Q: What surface of the target, glycine cleavage system H protein, does this minibinder cover?

A: A patch of strands and loops, where lysines lie beside a more hydrophobic stretch. The structures and binding changes discussed here are all computed, and none is confirmed by measurement.

Q: Here is the target: MNMAEHPTVRNCVLPADLYYVPEDHIWARTNADGTVTIGMTDVAQSLAGAIIHAHLKKVGTKRERAKPVATVESGKWVGPVKTPVAGEIVEINPRLETEASLLNKSPYKDGWIARLKPVSLEADLALMLKGEAALEAYKKLMDEKKLNDCIHCEGYEA

And here is the starting binder: NVYEEEYKEVRRFVKRNEDKSFEDYFWDELMDIKTVEGIKRFYKRLRVFAKYGKKDGDVDEDDMKDLLRVARIKERLLEEKEEEEEQ

This is the structural model for those sequences.
């Protein structure tokens, strides 16, 4: 259980216990059984606006690092969600088919996208950022791209 | 034609570069498109690539379906944006 307070940058929540690829707007959580859970960051859900559809690759799909595992559509944006780790999808979030708004309401909890069995976890984690390094990189990206501060819908939780 | 020659060049590039598939190449292009005209040209290219890639075994139909779906959505979003700017 994560008991840490969540750091923020420009109103965007970035839990300290997660790994990030800021350029891809993806987070990863390592699990005790050696799998990795992934999803979209608070920055991504804010940029997209109200998300209306998520199409997920099937359980059993094998993906190289940085390849799509899902596509996400909002009223103003559409694009792929790329895995930060190479591996096999062993679980997908069954609620996203009918409750895509979970990606806005709960990006780090109920809005998770996929869980993967990684093939080279330590190597892939070394390419990701965590803690202060993640905050600094995301702030720099947001400033450079002139992204708006995060906004949170009613019922938002991190 | 131009699209056939582009297919051959992309195929050679993908075969030499293990880190980039046809899917990666098309996703990069699609995400950079900013206009409705650009999306329409993308559809024409994608059909040509699907035709030649299917014969050569270079194209996964599920990946192509995802690209087509996102391209249609992106076209609709760009059309809406262009209409709003005209008003």
């Amino acid at each position: 259980m994560n008991m840490a307070e969540h750091p923020t940058v420009r109103n965007c929540v970035l839990p300290a216990d997660l790994y990030y690829v800021p350029e891809d707007h993806i987070w990863a959580r390592t699990n005790a059984d050696g799998t990795v859970t992934i999803g979209m960051t608070d920055v991504a859900q804010s940029l997209a606006g109200a998300i209306i559809h998520a199409h997920l690759k099937k359980v059993g799909t094998k993906r190289e690092r940085a390849k799509p595992v899902a596509t996400v559509e909002s009223g103003k944006w559409v694009g792929p969600v790329k895995t930060p780790v190479a591996g096999e999808i062993v679980e997908i979030n069954p609620r996203l088919e009918t409750e895509a708004s979970l990606l806005n309401k709960s990006p780090y909890k109920d809005g998770w996208i996929a869980r993967l069995k990684p093939v080279s976890l330590e190597a892939d984690l070394a390419l990701m950022l965590k803690g202060e390094a993640a905050l600094e990189a995301y702030k720099k990206l947001m400033d450079e791209k002139k992204l708006n501060d995060c906004i949170h819908c009613e019922g938002y939780e991190a | 034609n131009v699209y056939e020659e582009e297919y051959k060049e992309v195929r050679r590039f993908v075969k030499r570069n293990e880190d980039k598939s046809f899917e990666d190449y098309f996703w990069d292009e699609l995400m950079d498109i900013k206009t409705v005209e650009g999306i329409k040209r993308f559809y024409k290219r994608l059909r040509v690539f699907a035709k030649y890639g299917k014969k050569d075994g270079d194209v996964d139909e599920d990946d192509m379906k995802d690209l087509l779906r996102v391209a249609r959505i992106k076209e609709r979003l760009l059309e809406e944006k262009e209409e709003e700017e005209e008003q």

How do they meet?

A: From the binder's second helix, Trp27 and Met31 lie against target Pro80 and nearby residues, while Asp24 pairs with target Lys67. From its fourth helix, Asp63 and Asp66 pair with target Lys57, and Val70, Ile73 and Leu77 cover target Val78 and its surroundings.

Q: Each variant builds on the running best, initially this design. True or false: E23D/D24Y is predicted to outperform it.

A: False, the two are predicted to tie. Binder Tyr24 gives up the salt bridge to target Lys67, but Asp23 forms one where Glu23 had no steady contact. Moving the bridge may explain the tie. Neither edit is kept.

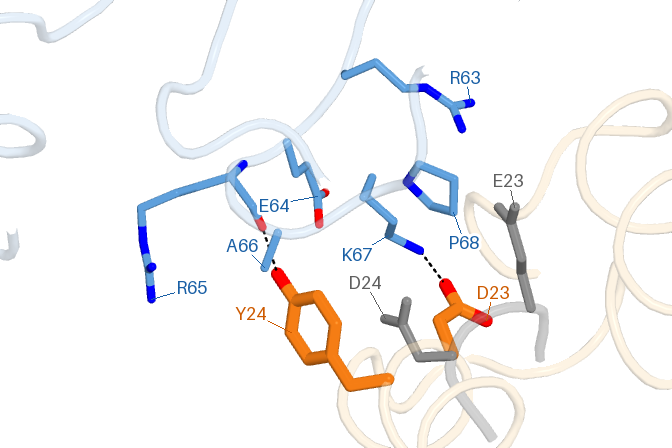
E23D/D24Y near target Ala66, Lys67 and Pro68, with old side chains gray, new ones orange and target residues blue. Dashes in these pictures mark polar contacts in a single prediction; some don't hold up in repeat predictions, and the text doesn't count them.

Q: Summarise the predicted binding consequence of L77T/E80L.

A: Reduced binding. Binder Leu77 rests against target Lys76 and Trp77, and the smaller, polar threonine loses that hold, a likely cost. Binder position 80 makes no steady contact either way.

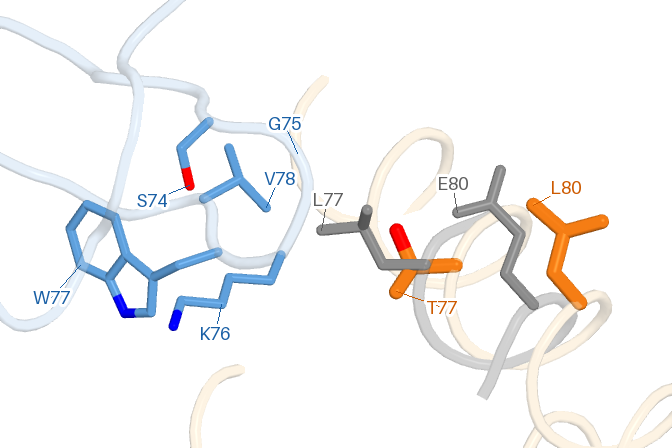
L77T/E80L beside target Lys76, Trp77 and Val78.

Q: Is D24M/V70A expected to make this a weaker binder?

A: Not weaker; stronger, in fact, and it becomes the running best. Binder Met24 trades the Lys67 salt bridge for packing against target Pro68 and Lys82, while binder Glu23 gains a bridge to target Lys57. Binder Ala70 only grazes target Thr71 and Val78, which valine rested on. Flexible methionine may suit the proline ring and lysine's hydrocarbon stem, but neither edit is tested alone.

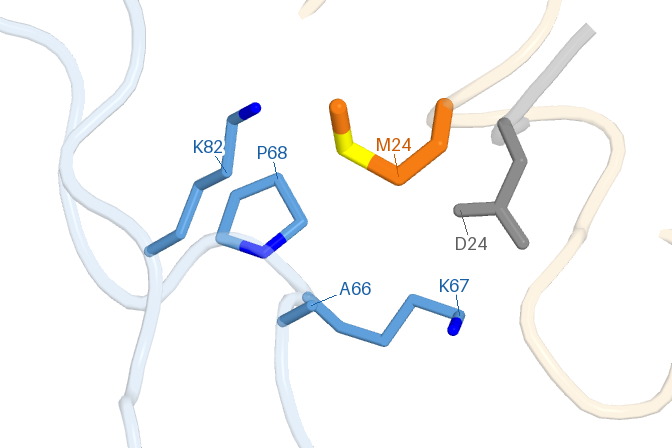
D24M with target Lys67, Pro68 and Lys82.

Q: Is E18F/D62Y/D63N a predicted upgrade over the running best?

A: No, a downgrade. In the running best, binder Asp62 pairs with target Lys58, and Asp63 with target Lys57 and Arg63. Their replacements only lean on or hydrogen-bond to Lys57, and binder Phe18 finds no steady partner. Removing acids from a basic patch probably hurts.

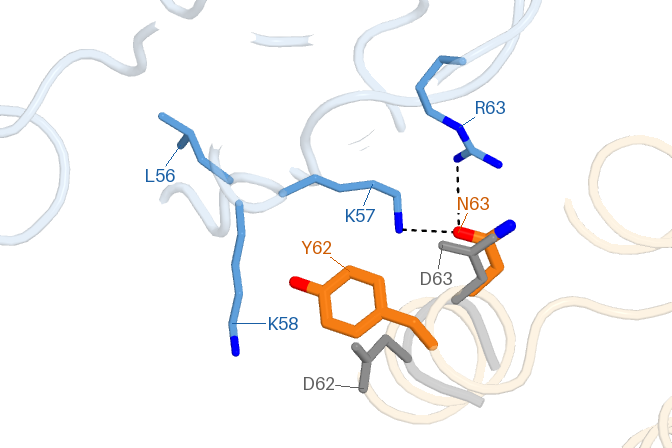
D62Y/D63N facing target Lys57, Lys58 and Arg63.

Q: Is D63E/D66N/I73T modelled as stronger or weaker than the running best?

A: Weaker. Binder Glu63 still bridges to target Arg63 but not Lys57, and Asn66 loses both its Lys57 bridge and a hydrogen bond to target His55. Binder Thr73 keeps isoleucine's packing and adds a hydrogen bond to target Glu73, yet binder Arg76 stops pairing with that glutamate. The broken salt bridges may outweigh the new bond.

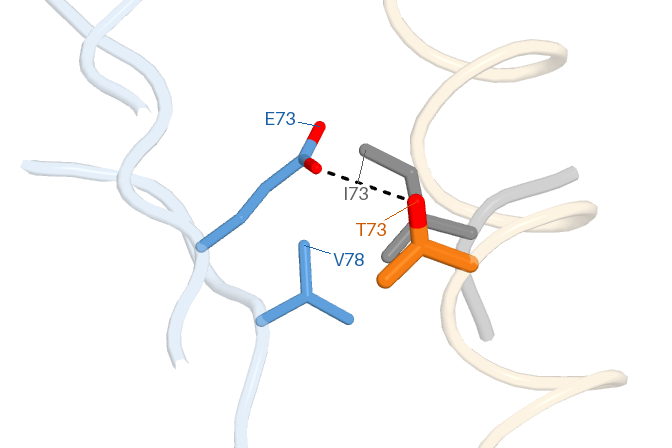
I73T against target Glu73 and Val78.

Q: Claim: E23D/D63N/I73S is predicted to bind better than the running best. Agree or disagree?

A: Disagree; it is predicted to bind far worse. Binder Asp23 switches to target Lys67 and Asn63 is uncharged, so both lose their bridges to target Lys57 and Arg63. Binder Ser73 hydrogen-bonds to target Glu73 but no longer reaches Val78. Ionic and hydrophobic losses probably add up.

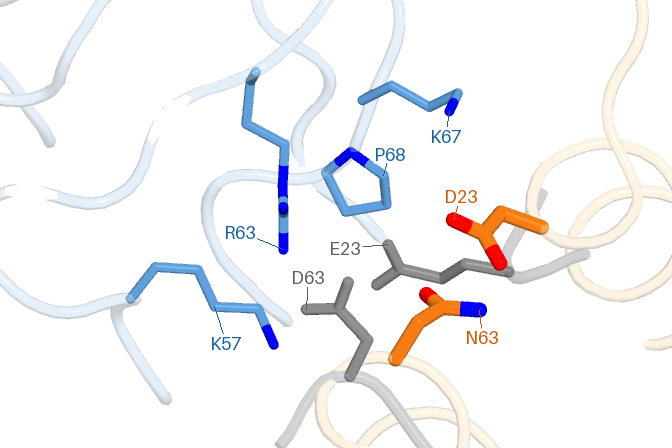
E23D/D63N near target Lys57, Arg63 and Lys67.

Q: True or false: S21D/Y43I/I73V would outperform the running best in predicted binding.

A: True, and it becomes the running best. In a binder loop, Asp21 turns simple contact with target Lys67 into a salt bridge, despite the like charge of target Glu64 nearby. Binder Glu23 also shifts from Lys57 to Lys67. Binder Val73 preserves the packing on target Glu73 and Val78, and position 43, in the binder's third helix, makes no steady target contact. The pairing at Lys67 is a plausible cause, though the edits cannot be separated.

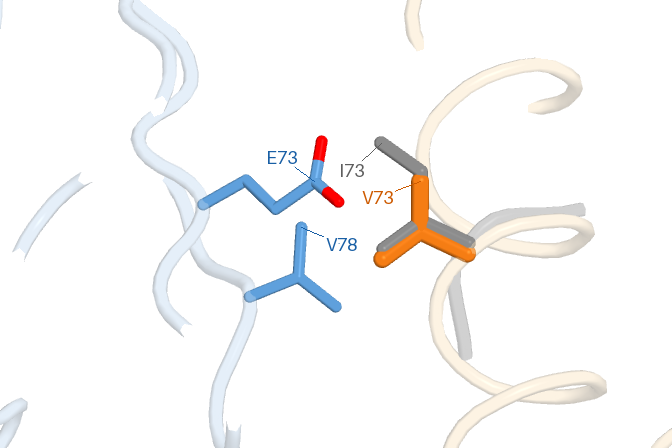
I73V against target Glu73 and Val78.

Q: Summarise the predicted effect of D21E/D62E/D63E on binding.

A: Greatly reduced binding. Binder Glu21 touches target Lys67 without the salt bridge, and Glu23 loses its bridges to target Arg63 and Lys67. Binder position 62 stays marginal, and Glu63 keeps its ionic partners. Every charge is conserved, so side-chain length seems to matter, though the contacts may not explain so large a drop.

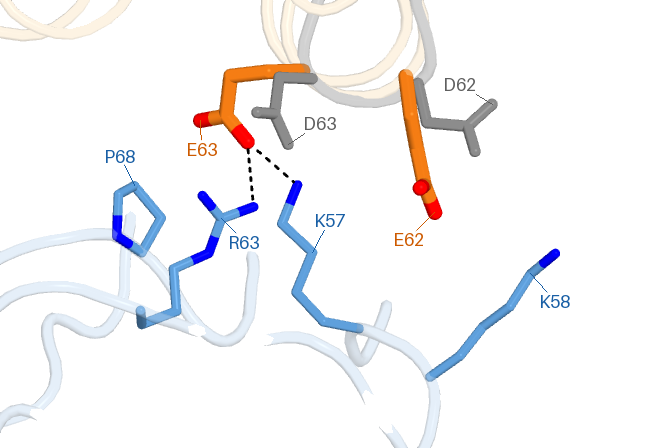
D62E/D63E near target Lys57, Lys58 and Arg63.

Q: Does M31Q/L77I make for a weaker binder in the predictions?

A: Not weaker, just about equivalent, so the running best stands. Binder Gln31 only skims target Trp77, Gly79 and Pro80, where methionine nestles. Binder Ile77 retains target Lys76 and Trp77 and adds Gly75, suggesting that another sizeable hydrophobic residue can stand in for leucine.

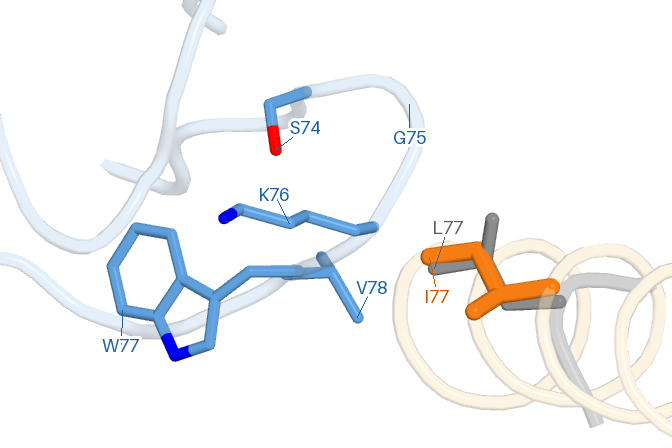
L77I beside target Gly75, Lys76 and Trp77.

Q: Is D63K/R69L an expected upgrade for binding?

A: No, it's a downgrade. Binder Leu69 lies against target His55 as arginine does, but Lys63 loses the bridges to target Lys57 and Arg63. Placing a positive charge by that basic patch is the likelier cause.

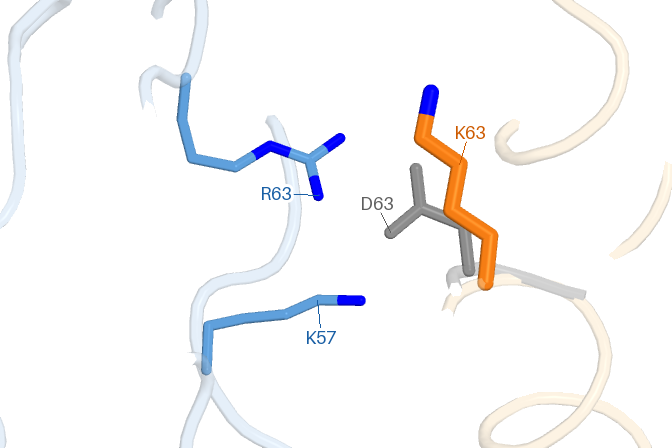
D63K near target Lys57 and Arg63.

Q: Is M24E/M31E/D66S predicted to be stronger or weaker than the running best?

A: Much weaker. Binder Glu24 leaves target Lys67, Pro68 and Lys82, and Glu31 merely brushes target Trp77. Binder Ser66 loses the bonds to target His55 and Lys57, although binder Asp62 picks up Lys57. Charged groups are costly to bury, which may explain why neither glutamate takes over methionine's packing.

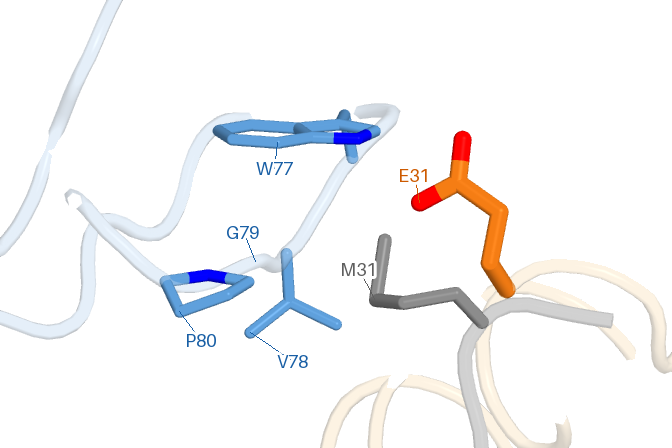
M31E by target Trp77, Gly79 and Pro80.

Q: Claim: M31W/D66Y/R76N is a better binder in the models. Agree or disagree?

A: Disagree; it is modelled as far worse. Binder Trp31, despite its bulk, makes no steady target contact. Binder Tyr66 leans on target His55 but gives up the hydrogen bond and the Lys57 bridge. Binder Asn76 loses target Glu73, which pairs with binder Arg69 instead. Larger rings seem a poor exchange for the original contacts.

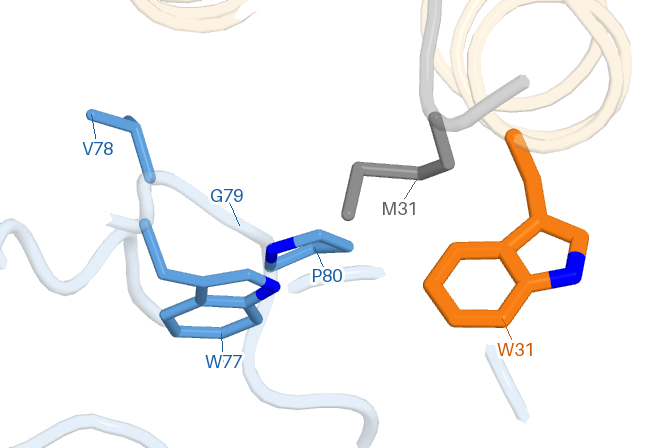
M31W by target Trp77, Gly79 and Pro80.

Q: True or false: D21F/M24L/A70S is expected to outperform the running best.

A: False, it is expected to underperform. Binder Phe21 rests on target Glu64 and Lys67 but cannot form a salt bridge. Branched Leu24 loses methionine's packing on target Lys67 and Pro68 and only grazes Lys82. Binder Ser70, like alanine, makes little contact, so the other edits are the likelier causes.

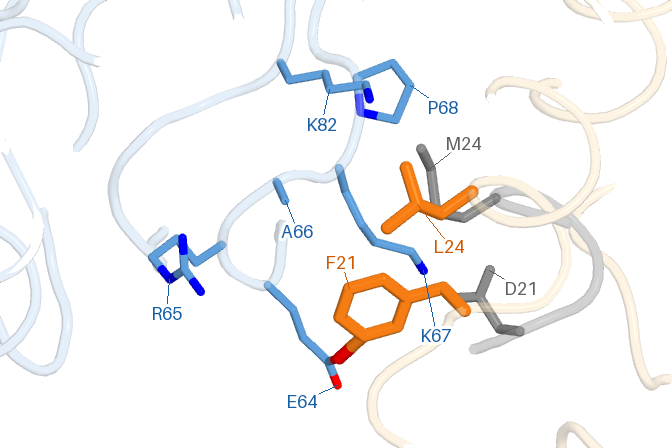
D21F/M24L near target Glu64, Lys67, Pro68 and Lys82.

Q: Summarise what D63E/D66T/A70D is predicted to do to binding.

A: Greatly reduced binding. Binder Glu63 keeps its bridges, but Thr66 offers target Lys57 just a hydrogen bond and loses His55. Binder Asp70 hydrogen-bonds to target Thr71 and presses against Val78, both scarcely touched by alanine. A charge beside valine may be costly, on top of the lost bridge.

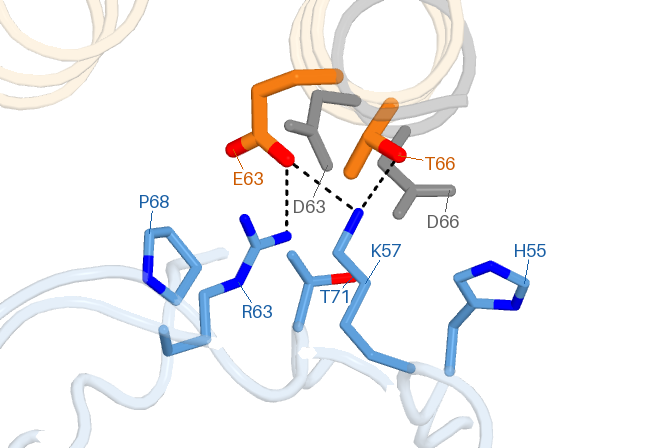
D63E/D66T facing target His55, Lys57 and Arg63.

Q: Do the predictions make E23H/R76F a weaker binder?

A: Yes, a weaker binder. Binder His23 sits against target Pro68, giving up the bridges to Arg63 and Lys67. Binder Phe76 loses target Glu73, and binder Arg69 leaves target His55 to take over that pairing. The net loss of ionic contacts is a likely reason.

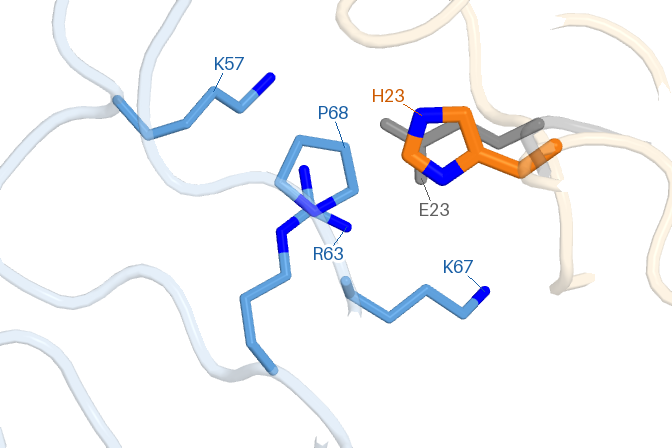
E23H near target Arg63, Lys67 and Pro68.

Q: Is D28A/M31Q a predicted upgrade over the running best?

A: No, a sideways move, and it is not kept. Binder Asp28 hardly reaches target Lys82, so alanine has little to lose. Binder Gln31 has no steady contact, yet glutamine again comes with a tie, suggesting that methionine's packing here is dispensable.

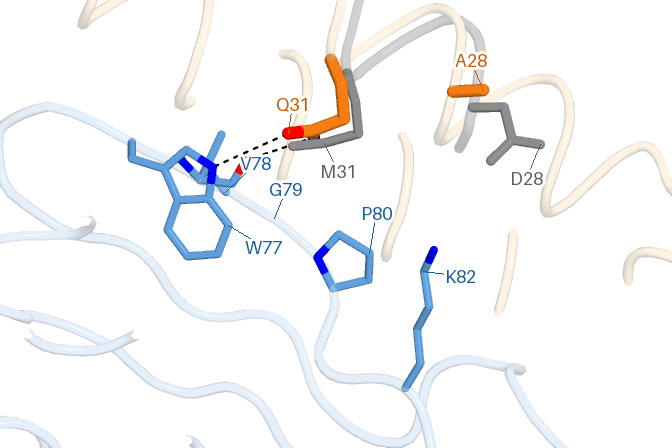
D28A/M31Q near target Trp77, Pro80 and Lys82.

Q: Which design is best overall?

A: The one carrying S21D/D24M/Y43I/V70A/I73V, which has a confidently modelled interface and is predicted to bind better than the start.

Its sequence is: NVYEEEYKEVRRFVKRNEDKDFEMYFWDELMDIKTVEGIKRFIKRLRVFAKYGKKDGDVDEDDMKDLLRAARVKERLLEEKEEEEEQ

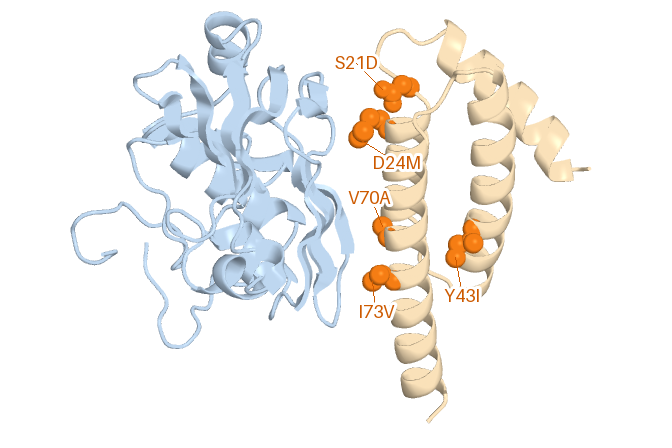
The whole final complex, with the target pale blue, the binder pale orange and side chains that differ from the start as orange spheres.

Q: What does this target want from a binder?

A: The predictions favor acids facing its basic residues: binder Asp21 and Glu23 at target Lys67, Glu23 and Asp63 at target Arg63, and Asp63 and Asp66 at target Lys57. Binder Arg76 supplies the opposite charge for target Glu73.

They also favor hydrophobic cover: binder Met24 and Trp27 around target Pro68 and Pro80, Val73 on target Val78, and leucine or isoleucine at binder position 77 against target Lys76 and Trp77. Binder position 70 can be as small as alanine, and 31 accepts methionine or glutamine.

They disfavor neutralising or reversing those charges, lengthening the aspartates at binder positions 21 and 63, placing small polar residues at 73 or 77, and putting acids at 31 or 70 or tryptophan at 31. Since every variant combines edits, these preferences for individual positions remain inferences.